# Reading the interface between a nanobody and a MerR regulator

The target is a MerR family transcriptional regulator from Mucispirillum, possibly just one domain of the protein. The binding site is mostly helical, with a loop stretch near the N-terminus, and mixes charged side chains with hydrophobic ones.

Target sequence: MIDKFYKIGEVSKMLDLPASTLRYWENQFKQLKPVKSTGGQRFYTSKHIYLLEQLKDMLHNERYTIEGAKQRIKEIIANKENAEIKAEVNNSSITENTETNPYSKEELKNELKEILLLLQ

The binder is a nanobody, numbered sequentially along its chain rather than by an antibody scheme.

Starting design: QVQLQESGGGLVQPGGSLRLSCAASGLTISRNELSWYRQAPGKERELVATTYGSGGFTQYADSVKGRFTISRDNAKNTVSLQMNSLKPEDTAVYYCNLEKFTFTSSENYWGQGTQVTVSS

This is the structural model for those sequences.
């Protein structure tokens, strides 16, 4: 059984975002394309909601443009793969200095900060 | 080390109630998808209830709607399932599941299960 699906109105309320904003972001990000029923109703998975939360933080809290967010997501994905390789070698025992922490903002930065530290 | 531990199962008469609890250690449950599954003898494991995100959005299988309530306590790092108006067909091993998302993947964690038996 795999019916952990959310309708656009539920996601809109959950994330405090207008449905029009969700539809716009769907068109900008391939990863956000919802599952559509035969009647054309949009259904979102929990993974979509996770991605929408990350995107909301980038665009609203970090002031990324849409293109900036696309580039940043590509960097995070590429750097996570490299960080996983380095973590295997280093056993996660080596970290870089973080005294200049421009990432003291919200939850979006927590994941990004972890990835950044692993790549240095 | 992520671990999930269920408790609260037992023997109950039809029409009775039980409250299951799932304690998580090794990560915080906020912002993760938490679910209860069940598996009766000789049947496939099925989704019973799920809750997502800090907003507590919930979904239920049709067979338990109106009778079961999923809830979470982020401060205690637990998720619970209140089961009312229990029927013999609710007899199963109940499993707690946590799904943790990243941009590229997800990881699933399972508890060992707790037995619920509804019998006169």
């Amino acid at each position: 059984m795999i019916d952990k699906f959310y309708k656009i109105g539920e996601v809109s309320k959950m994330l405090d975002l207008p449905a029009s904003t969700l539809r716009y972001w769907e068109n900008q990000f391939k990863q956000l394309k919802p599952v559509k029923s035969t009647g054309g109703q949009r259904f979102y998975t929990s993974k979509h909601i996770y991605l929408l939360e990350q995107l909301k933080d980038m665009l609203h809290n970090e002031r990324y443009t849409i293109e900036g967010a696309k580039q940043r997501i590509k960097e995070i994905i590429a750097n996570k793969e490299n960080a996983e390789i380095k973590a295997e070698v280093n056993n996660s025992s080596i970290t870089e200095n973080t005294e200049t922490n421009p990432y003291s903002k919200e939850e979006l930065k927590n994941e990004l900060k972890e990835i950044l530290l692993l790549l240095q | 080390q992520v671990q999930l531990q269920e408790s609260g199962g037992g023997l109950v008469q039809p029409g009775g109630s039980l409250r299951l609890s799932c304690a998580a250690s090794g990560l915080t449950i906020s912002r993760n998808e938490l679910s209860w599954y069940r598996q009766a003898p000789g049947k496939e494991r099925e989704l019973v209830a799920t809750t997502y995100g800090s907003g507590g959005f919930t979904q239920y299988a049709d067979s338990v709607k109106g009778r079961f309530t999923i809830s979470r306590d982020n401060a205690k790092n637990t998720v619970s399932l209140q089961m009312n108006s229990l029927k013999p067909e609710d007899t199963a091993v109940y499993y707690c599941n946590l799904e943790k998302f990243t941009f590229t993947s997800s990881e699933n964690y399972w508890g060992q299960g707790t037995q619920v038996t509804v019998s006169s």

All structures and binding outcomes here are computed predictions, with no experimental affinities behind them. Each trial swaps nanobody residues in the best design so far and is compared with that design, which stays in place unless a variant is carried forward.

## The three CDRs and their target partners

### Trial 1

Problem: Tryptophan goes in place of Thr104, a CDR3 residue resting on target Ile77. What is the predicted effect on binding?

Solution: Negligible. Trp104 lies against target Ile76 and Lys80, and the binder's Phe103 picks up target Met58. The large ring seems to trade one contact for others of similar worth.

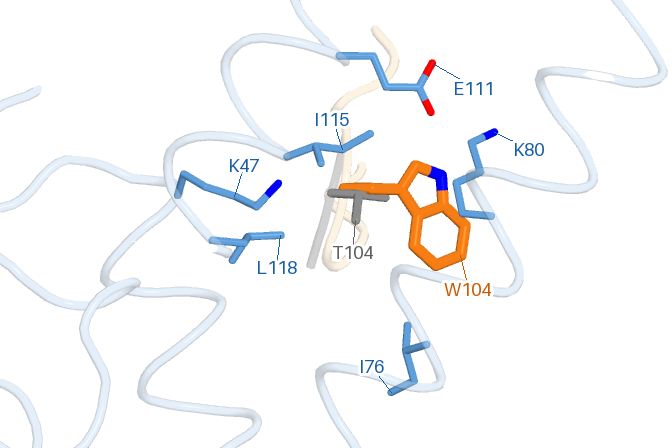
Tryptophan in place of Thr104, overlaid near target Ile76 and Lys80, with the old side chain gray, the new one orange and target residues blue. In every panel, a dashed line is a polar contact in that particular model; the text follows the consensus of the predictions, so the two can differ.

### Trial 2

Problem: Glu33 in CDR1 forms a salt bridge with target Lys4 and a hydrogen bond to target Ser46. Does aspartate in place of Glu33 strengthen predicted binding?

Solution: No, it gets weaker, and no reliable pose emerges. Aspartate keeps the charge but is one carbon shorter, so it may struggle to reach both partners.

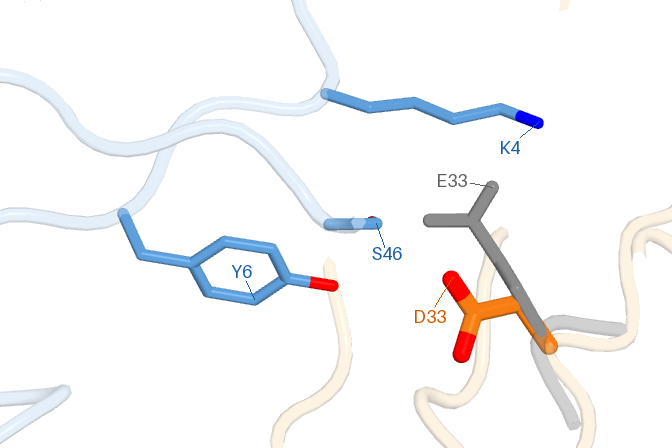
Aspartate in place of Glu33, overlaid on the earlier pose beside target Lys4, Tyr6 and Ser46.

### Trial 3

Problem: Arginine goes in place of Gln59, a CDR2 residue that hydrogen-bonds to the target's Phe5 backbone and leans on Tyr6. Valine goes in place of Glu107, which has no lasting contact. Briefly, what happens to binding?

Solution: It is predicted to improve, and both swaps are carried forward. The pose shifts, and Arg59 keeps glutamine's contacts while adding a salt bridge to target Glu10. Val107 stays unengaged. The new charge pair is a plausible cause, though neither swap is tested alone.

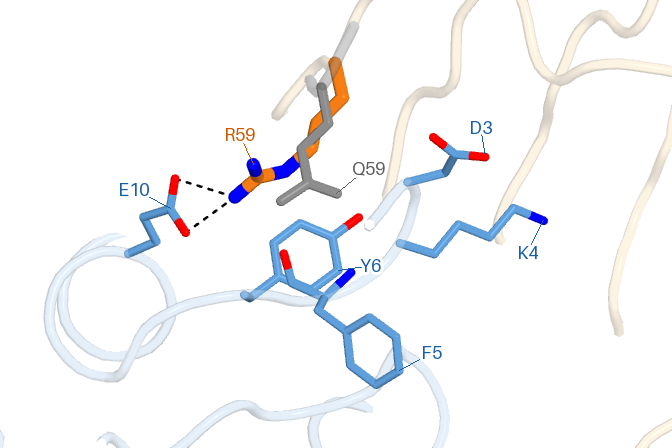
Arginine in place of Gln59, with target Phe5, Tyr6 and Glu10.

### Trial 4

Problem: The binder's Arg59 now touches target Phe5, Tyr6 and Glu10. With phenylalanine in place of Arg59, how does binding compare?

Solution: It is predicted to be far weaker, with no dependable pose. A phenyl ring can neither donate a hydrogen bond nor pair with glutamate, which probably explains the loss.

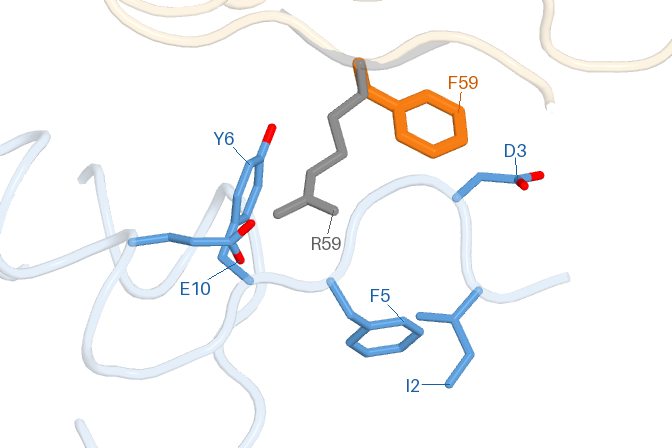
Phenylalanine in place of Arg59, overlaid on the earlier pose near target Phe5, Tyr6 and Glu10.

### Trial 5

Problem: Valine goes in place of Tyr52, which in CDR2 contacts target Ile49 and hydrogen-bonds to Glu53 and the Tyr50 backbone. Methionine goes in place of Ser106, which has no stable partner. Is binding affected?

Solution: It seems so: predicted binding weakens. Val52 touches target Met14 and Ile49 but cannot make tyrosine's hydrogen bonds, and Met106 finds no partner. In the shifted pose, the binder's Ser54 bonds to target Glu53, apparently without making up the loss.

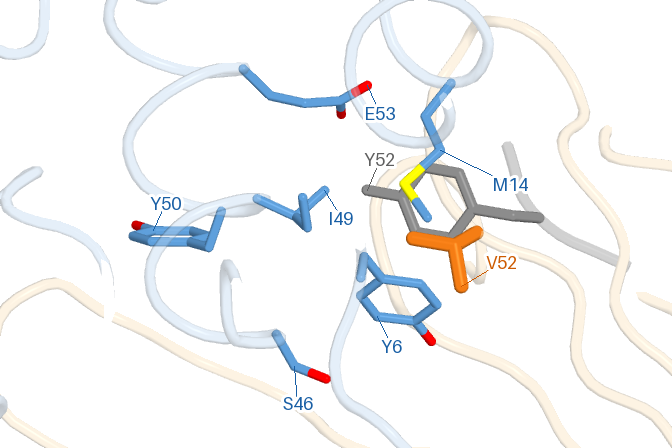
Valine in place of Tyr52, with target Met14, Ile49, Tyr50 and Glu53.

### Trial 6

Problem: Thr102 in CDR3 hydrogen-bonds to target Lys47 through its backbone. Does serine in place of Thr102 weaken binding?

Solution: No, predicted binding looks unaffected. Ser102 keeps that bond and also touches target Lys80. A backbone bond presumably has little need of threonine's methyl group.

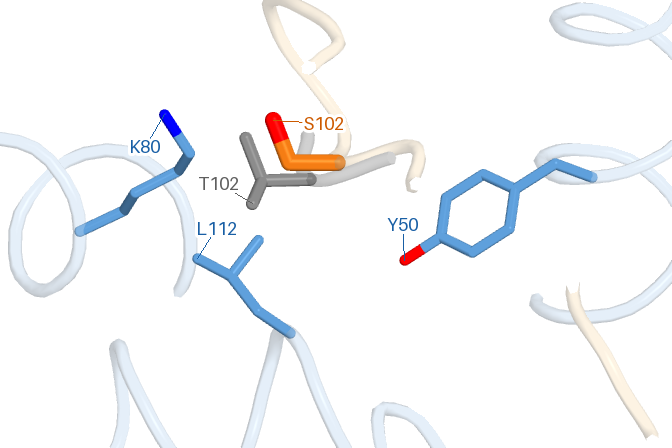
Serine in place of Thr102, overlaid near target Tyr50 and Lys80.

### Trial 7

Problem: Valine goes in place of Phe57, which touches target Met14, and tryptophan in place of Phe101, which touches target Ser46, Lys47 and Tyr50. Tyrosine goes in place of Phe103, which contacts target Leu51, Gln54, Ile73 and Ile76, and threonine in place of Ser105, whose backbone bonds to target Lys47. What is the predicted effect?

Solution: Negligible, although the binder docks differently. Val57 meets target Glu10, Lys13 and Met14; Trp101 meets Tyr6, Ser46 and Ile49; Tyr103 meets Lys47, Tyr50, Leu51 and Ile77; and Thr105 grazes Ile85. Gains and losses may be cancelling.

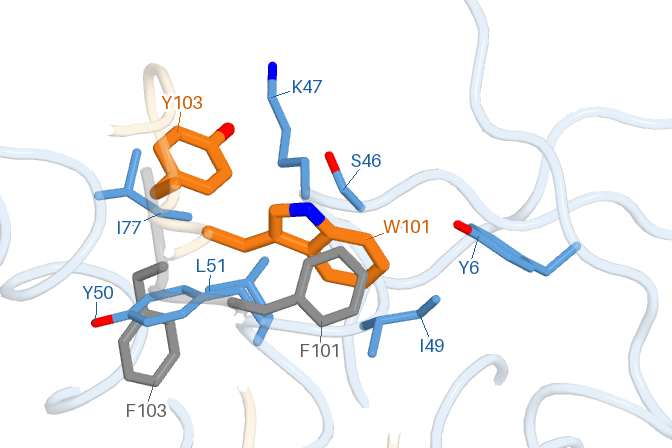
Tyrosine in place of Phe103 and tryptophan in place of Phe101, with target Tyr6, Ser46, Tyr50 and Leu51.

### Trial 8

Problem: Threonine goes in place of Ser105, with its backbone bond to target Lys47, and tyrosine in place of the unengaged Val107. Does this strengthen binding?

Solution: No, predicted binding stays about the same. The pose shifts, and Tyr107 hydrogen-bonds to target Lys80 and touches Asn97, while Thr105 only brushes Lys47 and Lys80. One bond may simply be replacing another.

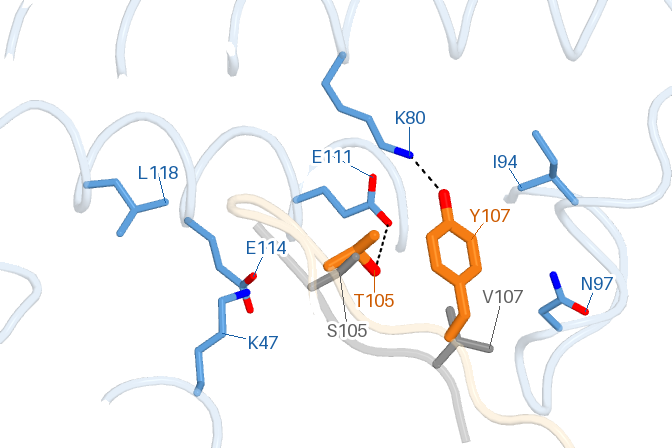
Threonine in place of Ser105 and tyrosine in place of Val107, with target Lys47, Lys80 and Asn97.

### Trial 9

Problem: Proline goes in place of Arg31 and arginine in place of Glu33, which form salt bridges with target Asp57 and Lys4 respectively. Methionine goes in place of Phe57, on target Met14, and leucine in place of Ser105, bonded to target Lys47. Briefly, what happens to binding?

Solution: The prediction is badly impaired, and the pose becomes uncertain. Two salt bridges lose their binder partners, and Arg33 would face a like charge in target Lys4. Both are plausible causes, but no single swap can be blamed.

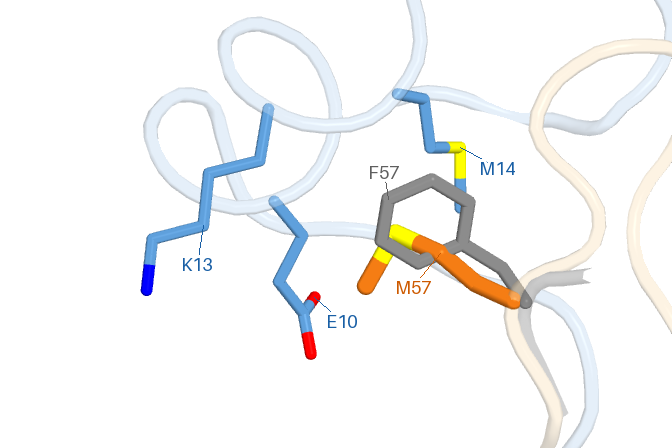
Methionine in place of Phe57, overlaid on the earlier pose near target Glu10, Lys13 and Met14.

### Trial 10

Problem: Isoleucine goes in place of both Arg59, which engages target Phe5, Tyr6 and Glu10, and Phe101, which lies on target Ser46, Lys47 and Tyr50. How does binding compare?

Solution: It is predicted to be weaker, without a trustworthy pose. Isoleucine offers neither arginine's polar tip nor phenylalanine's flat face, and either loss could matter.

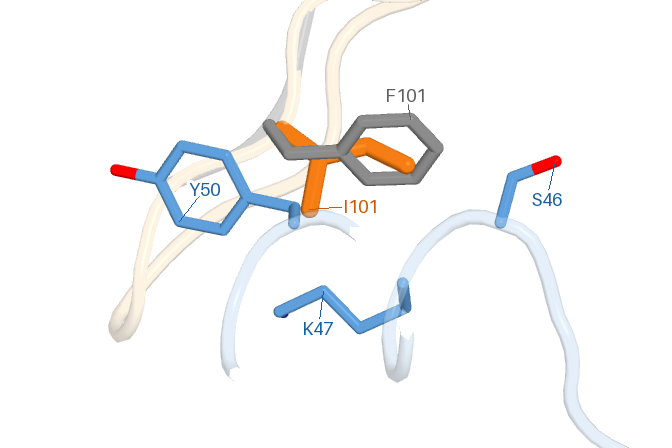
Isoleucine in place of Phe101, overlaid on the earlier pose beside target Ser46, Lys47 and Tyr50.

## The aromatic contacts of CDR2 and CDR3

### Trial 11

Problem: The binder's Phe103 sits against target Leu51, Gln54, Ile73 and Ile76. Does tyrosine in place of Phe103, on its own, affect binding?

Solution: It seems to: predicted binding improves greatly, and the swap is carried forward. The pose shifts, setting Tyr103 among target Lys47, Tyr50, Leu51, Ile77 and Lys80. The binder's Arg31 gains a salt bridge to target Glu53, and its Glu33 hydrogen-bonds to target Tyr6 instead of Ser46.

A hydroxyl-bearing ring may suit this mix of greasy and charged neighbours, though no specific bond from the hydroxyl appears. The same swap brings no net gain in trial 7, where its companions may mask it.

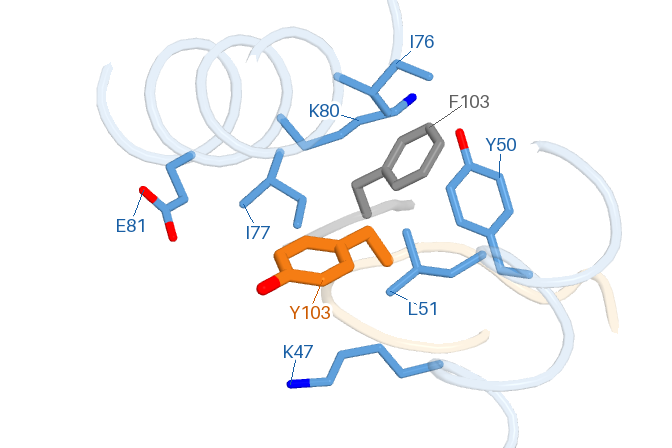
Tyrosine in place of Phe103, with target Lys47, Tyr50, Leu51, Ile77 and Lys80.

### Trial 12

Problem: Isoleucine goes in place of Phe57, now spanning target Tyr6, Glu10, Lys13 and Met14. Lysine goes in place of Arg59, which bonds to target Glu10 and the Phe5 backbone. Does this weaken binding?

Solution: Yes, sharply, in the prediction. Ile57 reaches only target Glu10 and Met14, while Lys59 keeps the salt bridge but loses the backbone bond. Arginine's forked tip may serve two partners better than lysine can, though the reduced packing could also be responsible.

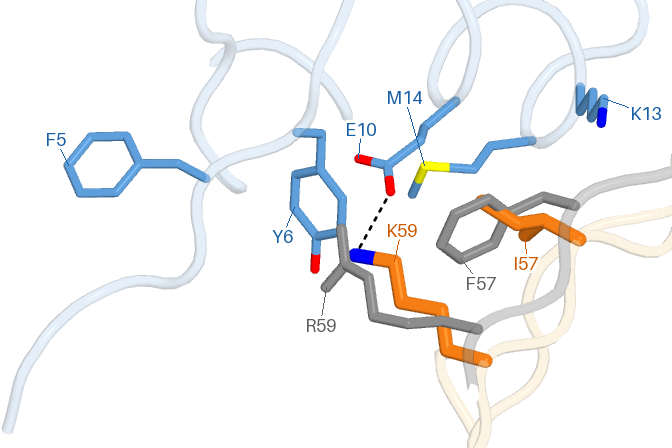
Isoleucine in place of Phe57 and lysine in place of Arg59, with target Phe5, Tyr6, Glu10 and Met14.

### Trial 13

Problem: Phenylalanine goes in place of Thr102, which now skims target Lys47 and Tyr50, and threonine in place of Ser106, now hydrogen-bonded to target Ser46. What is the predicted effect?

Solution: Negligible. In a shifted pose, Phe102 lies along target Glu81, Glu84, Ile85 and Glu88, and Thr106 makes a backbone bond with target Thr95. The added contacts bring no evident benefit, perhaps because a nonpolar ring gains little from so acidic a surface.

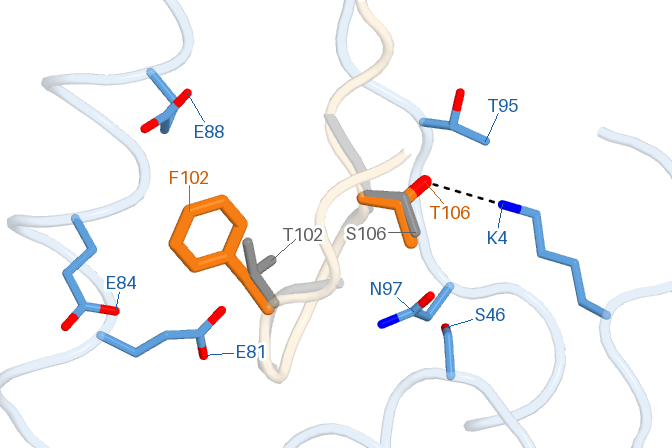
Phenylalanine in place of Thr102 and threonine in place of Ser106, overlaid near target Glu81, Glu84, Glu88 and Thr95.

### Trial 14

Problem: Glutamine goes in place of Arg59, the partner of target Phe5 and Glu10, and leucine in place of Phe101, now on target Ser46 and Ile49. Does this strengthen binding?

Solution: No, predicted binding gets much weaker. Gln59 makes only a hydrogen bond to target Glu10, and Leu101 touches only target Ile49. Losing the charge pair and the ring probably both cost something, but their shares are unknown.

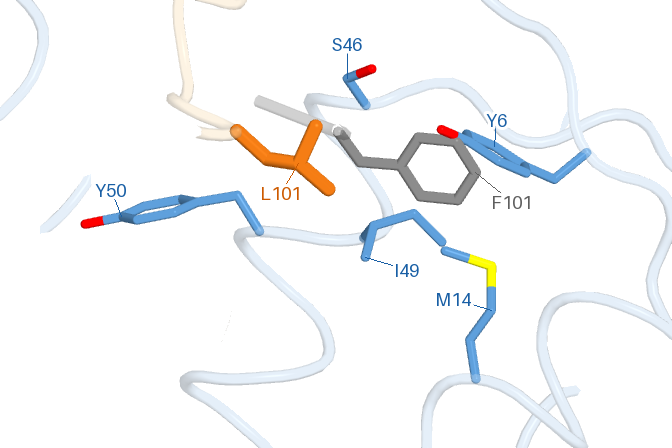
Leucine in place of Phe101, with target Ser46, Ile49 and Tyr50.

### Trial 15

Problem: Asparagine goes in place of Phe57, which covers target Tyr6, Glu10, Lys13 and Met14. Isoleucine goes in place of Tyr103, which nestles among target Lys47, Tyr50, Leu51, Ile77 and Lys80. Briefly, what happens to binding?

Solution: It is predicted to suffer heavily. Asn57 retains only target Met14, and Ile103 touches just Leu51 and Ile76. The pose shifts, and the binder's Arg31 loses its bridge to target Glu53. The smaller side chains likely cover too little surface.

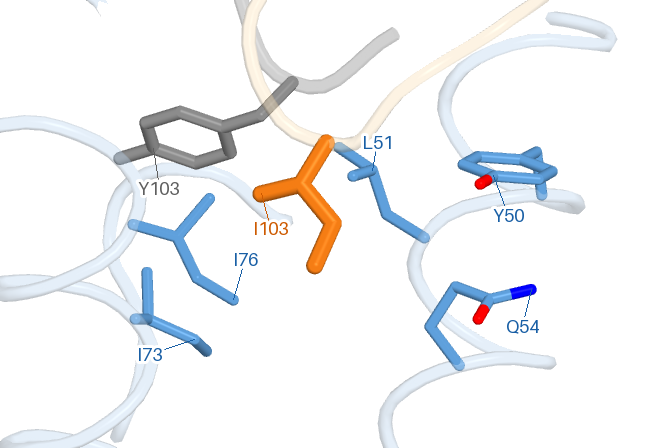
Isoleucine in place of Tyr103, overlaid near target Tyr50, Leu51 and Ile76.

## The rim and the polar contacts

### Trial 16

Problem: Phenylalanine goes in place of Gly56 in CDR2, which grazes target Lys13, and tyrosine in place of Ser105, which now grazes target Met1. How does binding compare?

Solution: It is predicted to be much the same. The pose shifts, but Phe56 only brushes target Lys13 and Tyr105 only brushes Ile94. Both positions seem peripheral enough to tolerate bulk without using it.

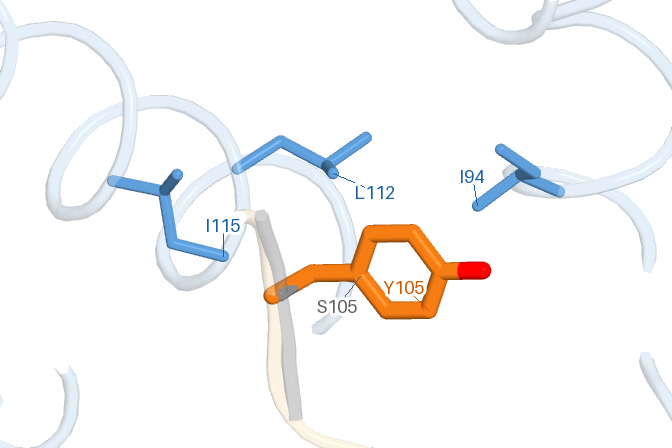
Tyrosine in place of Ser105, overlaid near target Ile94, Leu112 and Ile115.

### Trial 17

Problem: Histidine goes in place of Tyr52, which touches target Met14 and Ile49 and bonds to Glu53. Glycine goes in place of Glu99, a CDR3 residue salt-bridged to target Lys4. Is binding affected?

Solution: It seems so: predicted binding falls steeply. His52 keeps target Met14 and Glu53 but loses Ile49, and Gly99 has no lasting contact. As the pose shifts, the binder's Arg31 also parts from target Glu53. The lost salt bridges are likely contributors, and glycine may loosen the loop.

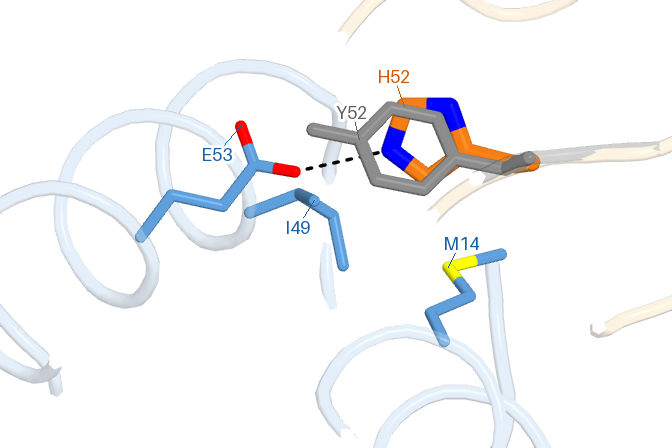
Histidine in place of Tyr52, overlaid near target Met14, Ile49 and Glu53.

### Trial 18

Problem: Serine goes in place of Thr28 and lysine in place of Asn32, both CDR1 residues without steady contacts. Serine goes in place of Gly56 and threonine in place of Ser105, which skim target Lys13 and Met1 respectively. Does this weaken binding?

Solution: No, it strengthens predicted binding, and all four swaps are carried forward. Ser56 still only grazes target Lys13, and the other three make no steady contact. The contacts do not explain this gain.

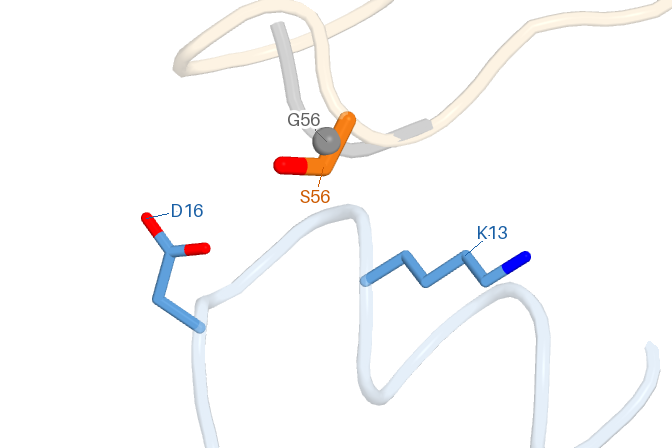
Serine in place of Gly56, with target Lys13 and Asp16.

### Trial 19

Problem: Glutamate goes in place of Ser35 and tyrosine in place of Gly53, which lightly touch target Lys4 and Met14 respectively. Leucine goes in place of Glu99, paired with target Lys4, and lysine in place of Phe101, on target Ser46 and Ile49. In a word or two, what is the predicted effect?

Solution: Steep decline. The binder docks differently, with Tyr53 on target Leu15, Ile49 and Glu53, and Lys101 on target Tyr50. Glu35 and Leu99 have no stable partners. The lost salt bridge, the lost ring and added bulk at position 53 could each contribute.

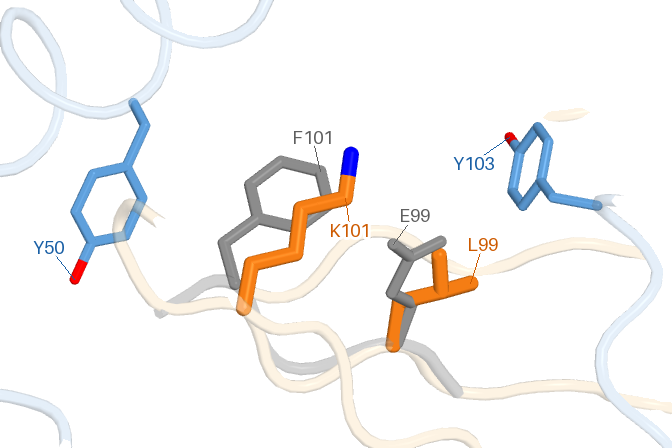
Lysine in place of Phe101 and leucine in place of Glu99, overlaid near target Tyr50.

## What this target wants

The best design overall comes from trial 18. It has a confidently modelled interface and is predicted to bind far better than the start, carrying Ser28, Lys32, Ser56, Arg59, Tyr103, Thr105 and Val107.

Final design: QVQLQESGGGLVQPGGSLRLSCAASGLSISRKELSWYRQAPGKERELVATTYGSGSFTRYADSVKGRFTISRDNAKNTVSLQMNSLKPEDTAVYYCNLEKFTYTTSVNYWGQGTQVTVSS

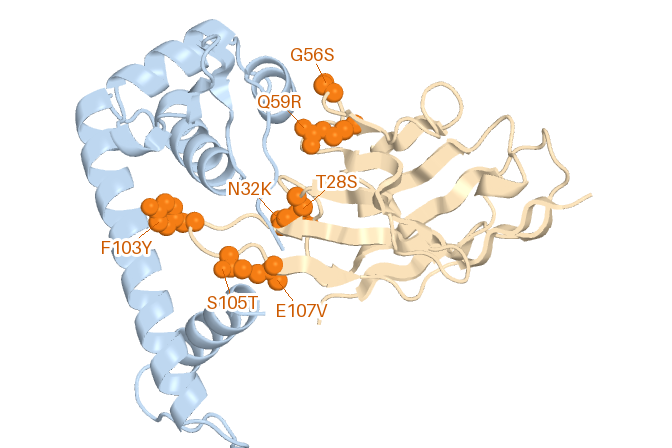
The final complex, with the target pale blue, the binder pale orange and side chains that differ from the start as orange spheres.

The predictions favor matched charges with enough reach. The binder's Glu33 and Glu99 pair with target Lys4, its Arg31 with target Glu53 and Asp57, and its Lys100 with target Glu114. Its Arg59 holds both target Glu10 and the Phe5 backbone.

They also favor aromatic rings on the helices. The clearest case is the binder's Tyr103, against target Tyr50, Leu51, Ile77 and Lys80. Its Tyr52 covers target Met14 and Ile49 while bonding to Glu53, its Phe57 spans target Tyr6, Glu10, Lys13 and Met14, and its Phe101 rests on target Ser46 and Ile49. Support for those three rings comes from combined swaps, so it is less direct.

The predictions argue against shortening Glu33, replacing Arg59, removing the charge at binder position 99 or shrinking several rings at once. Binder positions 56, 102 and 104 to 107 appear more tolerant, but larger rings there bring no clear predicted gain.